Improving a Helical Minibinder Against a DUF7344 Protein

The target is a DUF7344 domain-containing protein from the Natrialbaceae, a family of salt-loving archaea, and the sequence used here may represent just one domain. Its binding site is largely helical, mixing nonpolar and charged side chains with a few loop residues. All structures and binding effects below come from computation, and none was tested at the bench.

Target sequence: MSSDAQISGDGSRGGTATASREWYDVLRHPERLHLLAALEDGASTLEELVDAIASREATDRETIRIGLVHNHLPRLSDYGILEWDGETVSRSVDRPLPVDDLSALFADGDRADERTLETLVHPVRTRLYVILSEFDRPVSIEALAAELLDHEVGSFADRSEARIALHHVHLPAMADVGAVEFDPRTGTVRGPGR

Starting binder: PSEEERERLEILEIIARHLLDMVMEENIREDLRDAFNAFMRAAEEEGASEDEAIRVFEEEAEKMARKRGLSEEEIRDLVEEHIEEYRRR

A model of the two together, with the target as the first chain:
Amino acid sequence: MSSDAQISGDGSRGGTATASREWYDVLRHPERLHLLAALEDGASTLEELVDAIASREATDRETIRIGLVHNHLPRLSDYGILEWDGETVSRSVDRPLPVDDLSALFADGDRADERTLETLVHPVRTRLYVILSEFDRPVSIEALAAELLDHEVGSFADRSEARIALHHVHLPAMADVGAVEFDPRTGTVRGPGR
Amino acid sequence: PSEEERERLEILEIIARHLLDMVMEENIREDLRDAFNAFMRAAEEEGASEDEAIRVFEEEAEKMARKRGLSEEEIRDLVEEHIEEYRRR
């Protein structure tokens, strides 16, 4: 006697194309950021990716290769971030990500650490970090809120919500890790370019 | 409720929602504590009483749990633990 099988899928839905929470959780890994930056620069083979990551980290090449083949490439492929057929890798380019800027934060001798990674690999905070790195002068919260809304970054209903979230949530978190200098009294922010 | 109270409630709900969005399931106890403490500081800045702020955070944390399919009871218990820690300071 057999009943209709209800197939219990695994708890995660691989290949989520949107910038979901799980998607950003997968990207919170320095080697994965270096890998994606290399793809953006034109790398496509396993050995090209090993070369690119080795140039940014003090990890031996064989360890890098094992990690790519058995961890990073399969995991990123499952989330639809890249496609890998066992020989070549290409990025699924549905959502641009500033991977060069993020990858640079975690090169050998960089100033970033695990807390900075957790803070900055986030849809809103990644965008803010990039915007602020382009300016030599303080930027107002109003300007940042407008930019986020104009590019539909974050799930803000309106500019007022964006301003509240920047003031109380995103900018304080970024300031805590030294990614920005935030003056809440004047509502101005400057990037880390000292 | 007065118009001012409704406006403050909306602001608090926005703050709590965005702070709770930062909570990771892999580190939920520590992240939820950080969210709660940051929320209480923001709520004080917005002129909320302690009881009003706690009530908003509890409600928004339960909404987060439902939205993500997490145990509402476990989230409620963690929030209560953080409220108790906060009140001991």
């Amino acid at each position: 006697m057999s009943s209709d099988a209800q197939i219990s899928g695994d708890g995660s839905r691989g290949g989520t194309a949107t910038a979901s929470r799980e998607w950003y959780d997968v990207l919170r890994h320095p080697e994965r950021l270096h890998l994606l930056a290399a793809l953006e620069d034109g790398a496509s083979t396993l050995e090209e990716l090993v070369d690119a990551i080795a140039s940014r980290e003090a990890t031996d090449r064989e360890t890098i290769r094992i990690g790519l083949v058995h961890n990073h490439l399969p995991r990123l492929s499952d989330y639809g971030i890249l496609e890998w057929d066992g020989e070549t890798v290409s990025r699924s380019v549905d959502r641009p990500l500033p991977v060069d800027d993020l990858s640079a934060l975690f090169a050998d001798g960089d100033r970033a650490d695990e807390r900075t990674l957790e803070t900055l690999v986030h849809p809103v905070r990644t965008r803010l970090y990039v915007i602020l790195s382009e300016f030599d002068r303080p930027v107002s919260i109003e300007a940042l809120a407008a930019e986020l809304l104009d590019h539909e970054v974050g799930s803000f209903a309106d500019r007022s919500e964006a301003r509240i979230a920047l003031h109380h949530v995103h900018l304080p978190a970024m300031a805590d890790v030294g990614a920005v200098e935030f003056d809440p009294r004047t509502g101005t922010v400057r990037g880390p370019g000292r | 409720p007065s118009e001012e109270e409704r406006e403050r409630l909306e602001i608090l709900e926005i703050i709590a929602r965005h702070l709770l969005d930062m909570v990771m399931e892999e580190n939920i106890r520590e992240d939820l504590r950080d969210a709660f403490n940051a929320f209480m500081r923001a709520a004080e800045e917005e002129g909320a009483s302690e009881d009003e702020a706690i009530r908003v955070f509890e409600e928004e944390a339960e909404k987060m749990a439902r939205k993500r399919g997490l145990s509402e009871e476990e989230i409620r218990d963690l929030v209560e633990e953080h409220i108790e820690e906060y009140r001991r300071r």

The binder's first helix lies against target E161, I164, A165, H168 and V169, while its second helix also meets H168. Each mutant is built on, and compared with, the template, meaning the best binder so far. All mutations are in the binder.

The first mutant is I11→F + E45→S. Binder I11, in helix 1, packs against target I164, and E45, in helix 2, hydrogen-bonds to target H167 and rests on H168. In this variant, predicted recognition of the target is far poorer. F11 reaches both I164 and H168, but S45 touches nothing steadily, and binder A42 and E46 lose H168. The larger ring may crowd that histidine, though the shorter serine could also be responsible.

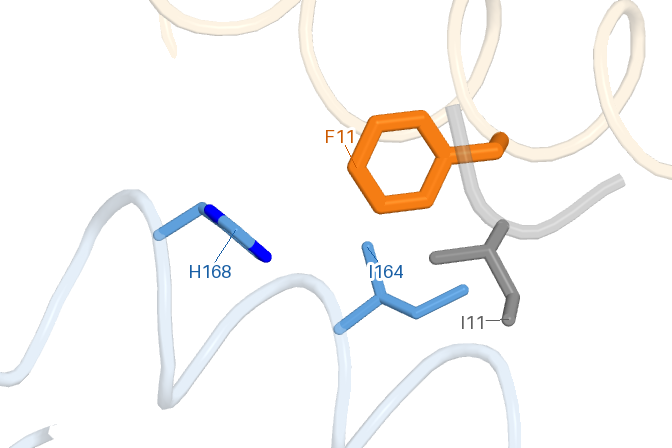
I11→F beside target I164 and H168, with the old side chain gray, the new one orange and target residues blue. Each close-up shows one of several predicted models, with close polar atoms joined by dashes; the text follows the consensus of the predictions, so the two can differ.

Next comes R17→N + E45→T + E46→R. Binder R17, in helix 1, forms a salt bridge with target E161, while E45 and E46 hold target H167 and H168. Introduce these mutations and what you get is a steep decline in predicted binding. R46 still bonds to H168, but T45 only grazes it and N17 loses the bridge, so the cost may be spread over both helices.

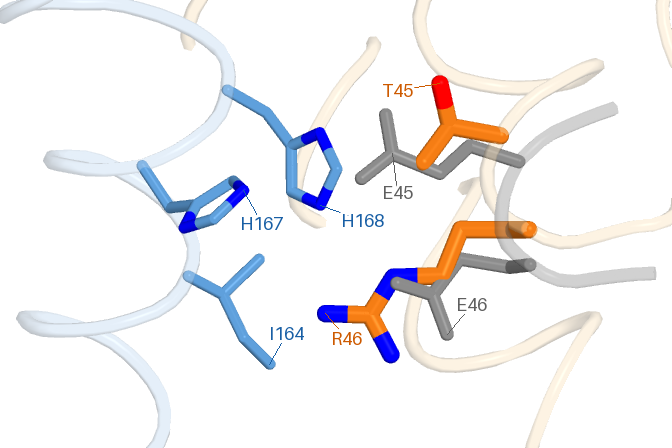
E46→R and E45→T with target I164, H167 and H168.

R17→Q + E26→A alters the same arginine and a loop glutamate that sits near the like charge of target D25. Of the two, template and mutant, the better predicted binder is the template. Neither new residue makes a steady contact. Removing a repulsion ought to help, so the lost bridge to target E161 is the likelier cause.

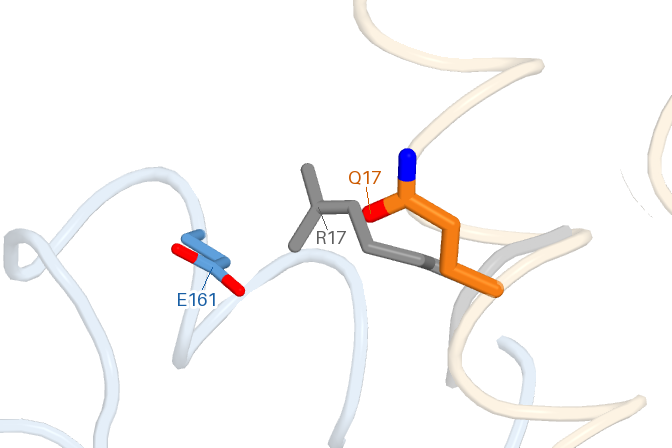
R17→Q with target E161.

R17→K + D21→E changes two helix 1 residues, salt-bridged to target E161 and R21 respectively. Once these mutations are made, the modelled interaction is preserved at about the template's level. Binder K17 keeps its bridge, whereas binder E21 only brushes target R21. Position 17 seems to need a positive charge more than arginine itself.

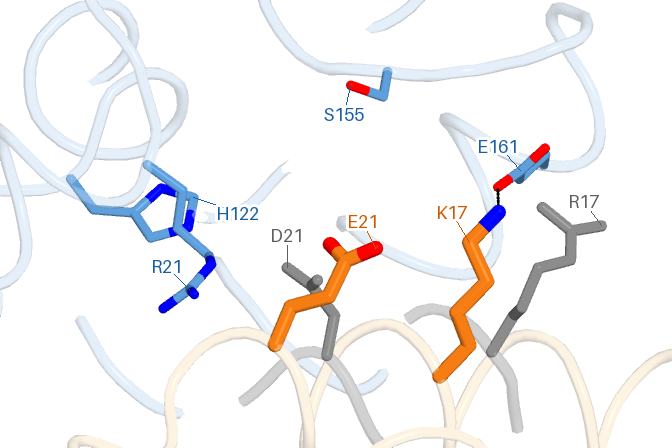
R17→K and D21→E with target R21, H122, S155 and E161.

In I14→V + H18→Y, both sites are in helix 1. I14 packs on target E161 and I164, while H18 lies against target F156, A165 and V169 and hydrogen-bonds to E161. Predicted recognition in this variant is poorer. Both replacements keep their partners, so the contacts leave the decline unexplained.

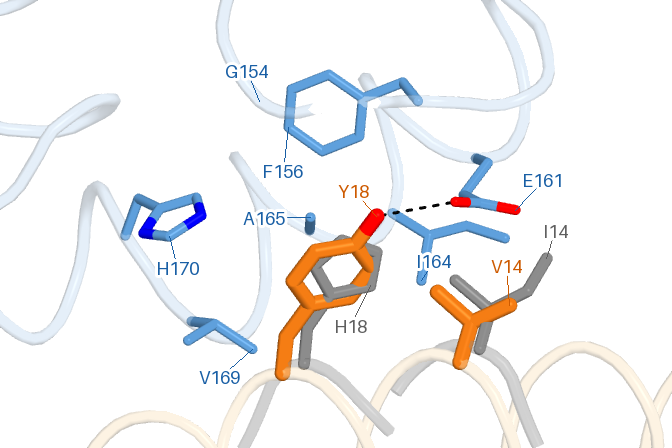
H18→Y and I14→V with target F156, E161, I164, A165, V169 and their neighbours.

H18→N + M22→D changes that histidine again, along with a helix 1 methionine resting on target R125 and V169. The result is a sharp fall in predicted binding. The pose shifts, and although D22 gains a salt bridge to R125, it leaves V169, while N18 loses target F156 and E161. A new ion pair apparently cannot repay the lost packing and hydrogen bonding.

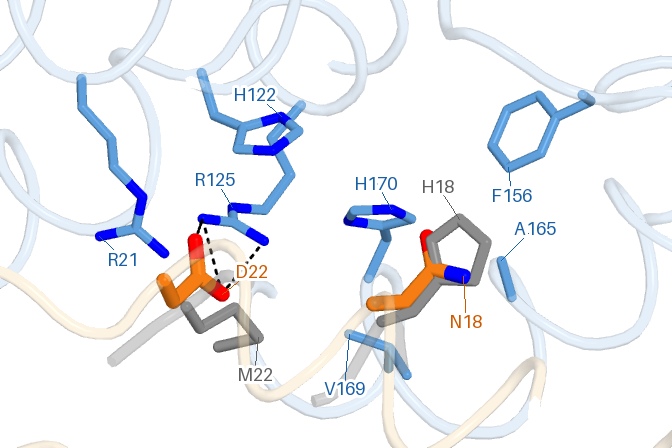
H18→N and M22→D with target R125, F156, A165, V169 and nearby residues.

Consider E10→R + M24→Q + M64→F. Loop residue M24 packs on target R28, whereas E10 in helix 1 and M64 in helix 3 have no steady partner. Between template and mutant, the better predicted binder is the mutant, which becomes the template. R10 forms a salt bridge with target D158 and a hydrogen bond with S160, Q24 skims target D25 and R28, and F64 makes no steady contact. The arginine's reach toward an acidic patch is a plausible explanation, though it is not tested alone.

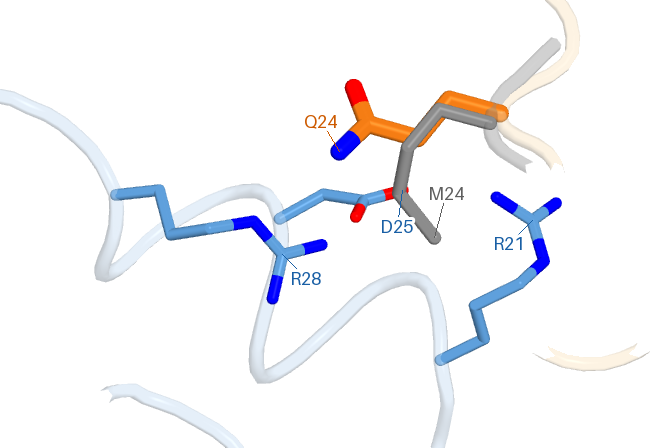
M24→Q with target R21, D25 and R28.

I15→Y + E46→Q + R68→E touches all three helices. I15 packs on target I164 and H168, E46 bonds to H168, and R68 lies against the like-charged target R21. With these mutations, the predicted interaction is severely undermined, and no reliable pose emerges. Tyrosine may be too large for position 15, but without a trustworthy structure this is conjecture.

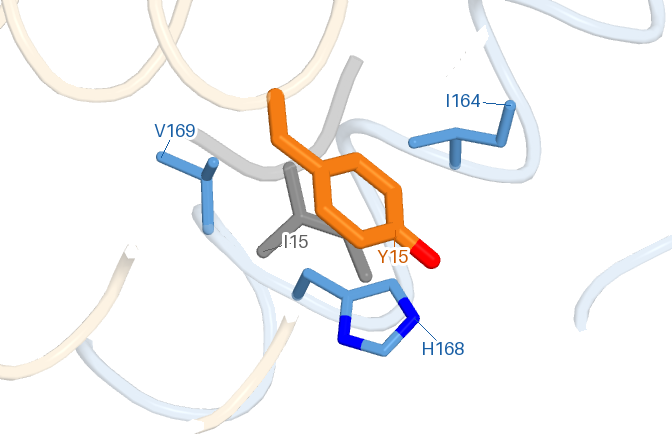
I15→Y with target I164, H168 and V169.

R17→Q + E46→K replaces the binder's partners for target E161 and H168. In this variant, computed recognition is much poorer. Q17 again loses the bridge, and although K46 still bonds to H168, binder A42 and E45 stop packing on it. A positive charge at 46 may unsettle this cluster, adding to the cost at 17.

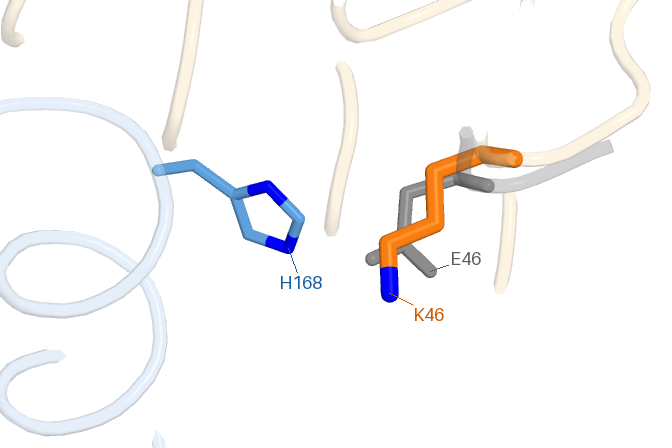
E46→K with target H168.

D21→E + Q24→T involves two light contacts, binder D21 with target R21 and binder Q24 with target D25 and R28. Introduce the pair and predicted binding improves, so both are carried forward. The pose shifts and neither new residue has a steady partner, leaving no direct contact to account for the gain.

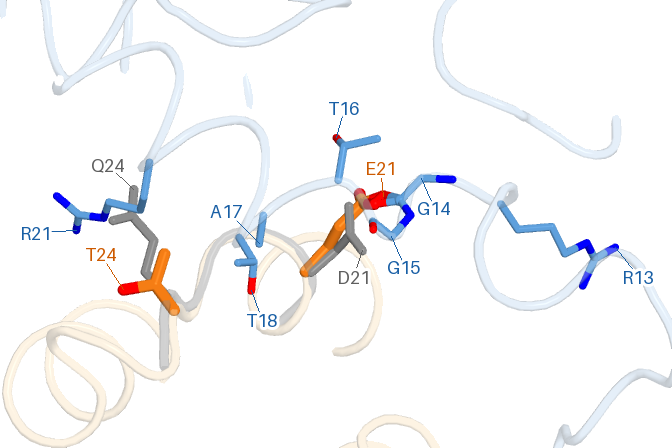
D21→E and Q24→T near target R13 through T18 and R21, with the old binder laid onto the new pose.

In I15→T + F39→N + E45→Y, I15 starts against target I164 and H168, E45 against target H167 and H168, and F39, in helix 2, has no steady target contact. Of template and mutant, neither is the clearly better predicted binder, and the template stays. In a shifted pose, T15 retains only H168, while Y45 packs on both histidines and hydrogen-bonds to the backbone of target P184. Gains and losses may cancel.

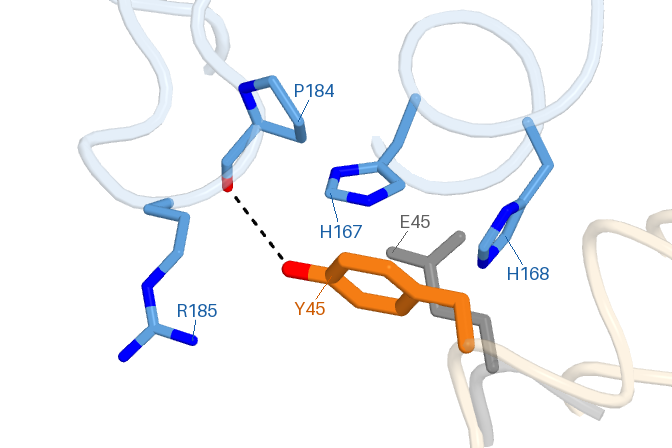
E45→Y with target H167, H168, P184 and R185.

V23→Y + T24→F alters two loop residues without steady target contacts. Once these mutations are made, the modelled interaction is greatly weakened, and the binder finds no dependable pose. Two aromatic rings may be more than this loop can accommodate.

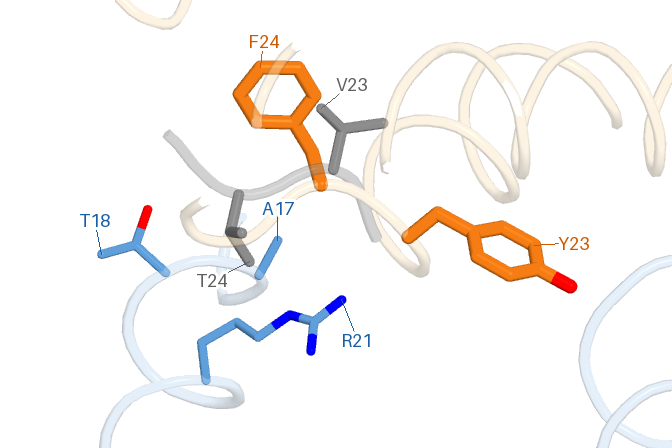
T24→F and V23→Y near target A17, T18 and R21, with the mutant laid onto the template's pose.

E25→Q + R68→M changes a binder loop residue and a helix 3 residue, neither now in steady contact. Predicted recognition in this variant is intact, and the template is retained. M68 grazes target R21, which also gains backbone hydrogen bonds with binder E21 and V23. These additions appear to be worth little overall.

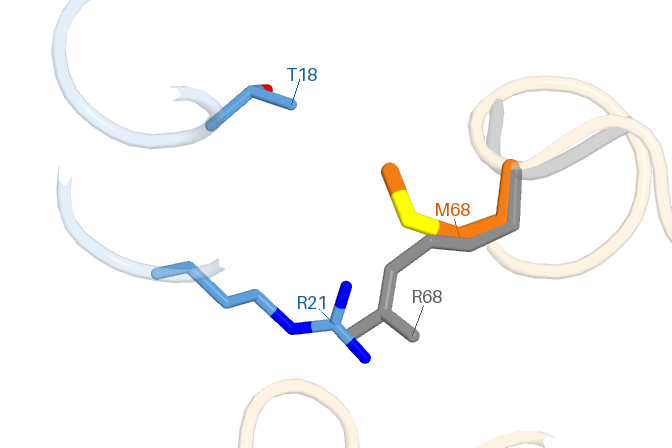
R68→M near target T18 and R21, with the old binder laid onto the new pose.

R10→Q + I14→L + E46→K replaces residues that engage target S160, the E161 and I164 pair, and H168, respectively. What follows is a large drop in predicted binding, with no credible pose. Every mutant that replaces E46 has fared badly, which suggests a role for this glutamate, although other mutations always accompany it.

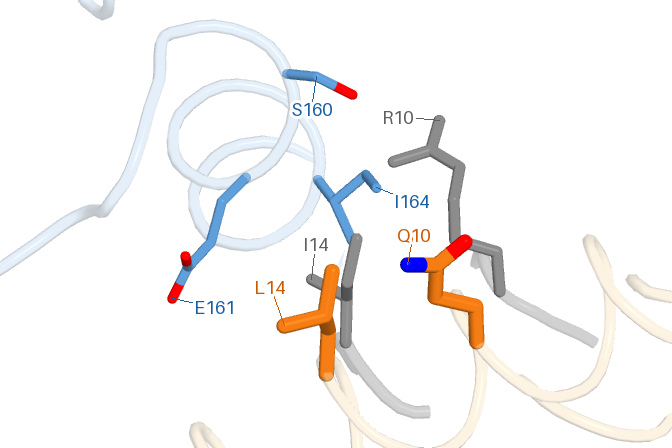
I14→L and R10→Q with target S160, E161 and I164.

R66→S + K67→R concerns two helix 3 residues with no steady hold on the target. Neither template nor mutant is predicted to bind appreciably better, so the template stands. The replacements also stay clear of the target, which probably explains the indifference.

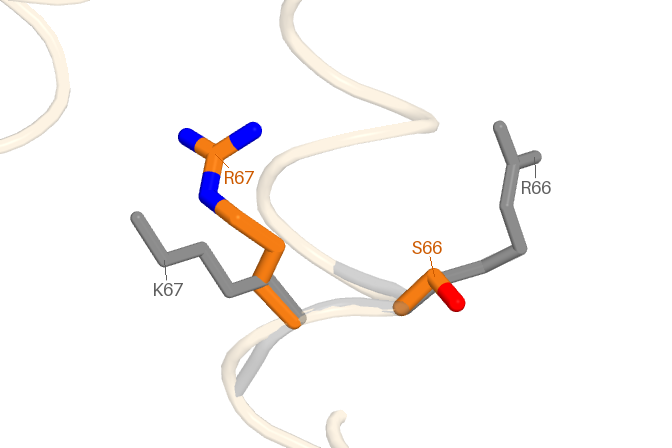
K67→R and R66→S, with the old binder laid onto the new pose and no target residue close enough to draw.

N27→E + K63→H likewise starts from residues without steady contacts, in the loop and helix 3. With the pair in place, the predicted interaction is badly undermined. The binder adopts a different pose, in which E27 lightly touches target R13, T16 and P123. The added negative charge may favor another placement, but these faint contacts do not explain the loss.

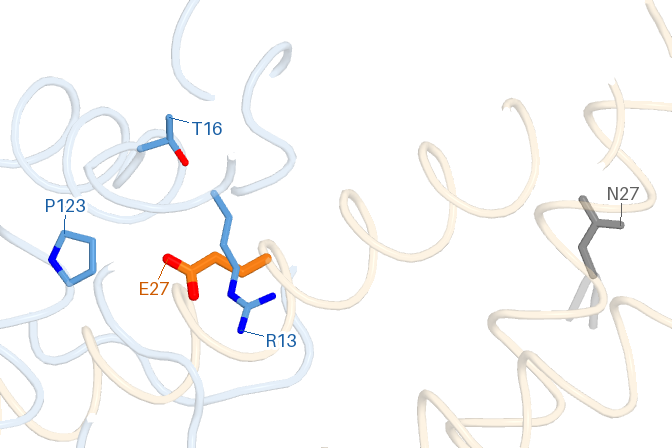
N27→E near target R13, T16 and P123, with the old binder laid onto the new pose.

E21→A + E25→A trims two binder glutamates that lack steady partners. In this variant, modelled recognition is poorer. The pose shifts, and neither alanine engages the target. Direct contacts offer no reason, although the acids might matter through longer-range attraction to target arginines.

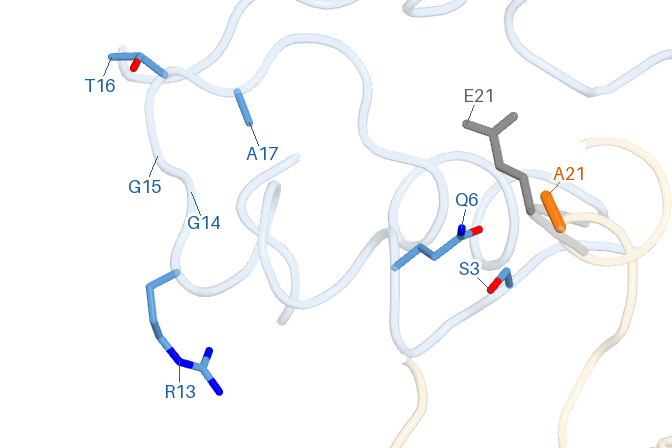
E21→A near target S3, Q6 and R13 through A17.

In L19→A + A38→R, L19 of helix 1 packs on target V169, and A38 of helix 2 has no steady contact. Introduce both and what you get is an improvement in predicted binding, making this the template. As the pose shifts, A19 barely reaches V169, while R38 packs on target P172 and A173 and forms a salt bridge with D176. Binder E21 and E45 gain hydrogen bonds to target H122 and H168, respectively. Arginine suits a nonpolar patch ending in an acid, though the smaller alanine may also help the binder settle.

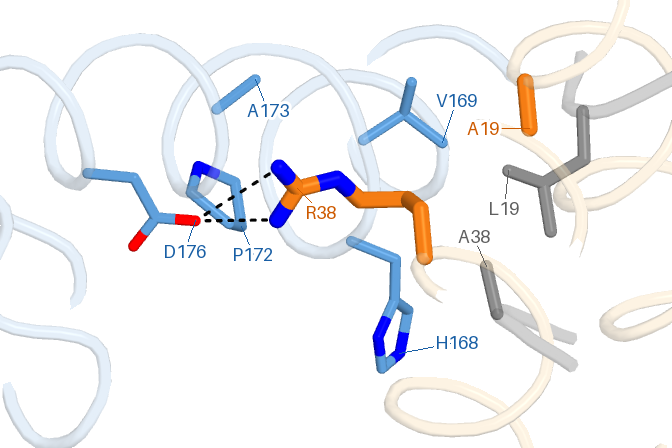
A38→R and L19→A with target H168, V169, P172, A173 and D176.

This mutant is the best overall, with a confidently modelled interface and far better predicted binding than the start. It carries E10→R + L19→A + D21→E + M24→T + A38→R + M64→F.

Final binder: PSEEERERLRILEIIARHALEMVTEENIREDLRDAFNRFMRAAEEEGASEDEAIRVFEEEAEKFARKRGLSEEEIRDLVEEHIEEYRRR

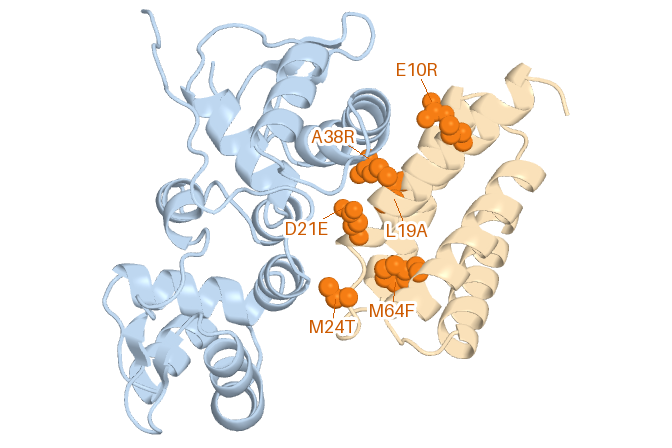
The final complex, with the target pale blue, the binder pale orange and side chains that differ from the start as orange spheres.

The predictions favor a binder that covers target I164 and H168 with moderately sized nonpolar residues, here I11, I14 and I15, and keeps H18 against target F156, E161 and A165. Binder M22 supplies packing against target R28, H122 and R125. Around this core, they favor arginine or lysine at 17 for target E161, arginine at 10 near target S160, and arginines at 38 and 41 for target D176. Glutamate at 46 holds target H168 alongside position 45, where tyrosine also appears tolerable. In the final model, binder E21 bonds to target H122, and binder E26 pairs with target R32 and R75.

Since the mutations come in groups, the cautions are provisional. The predictions argue against a neutral residue at 17, replacing H18 or E46, an acid at 22, and aromatic bulk at 11, 15, 23 or 24. They also discourage casual changes of charge in and around the loop after helix 1, even at positions that seem to touch nothing.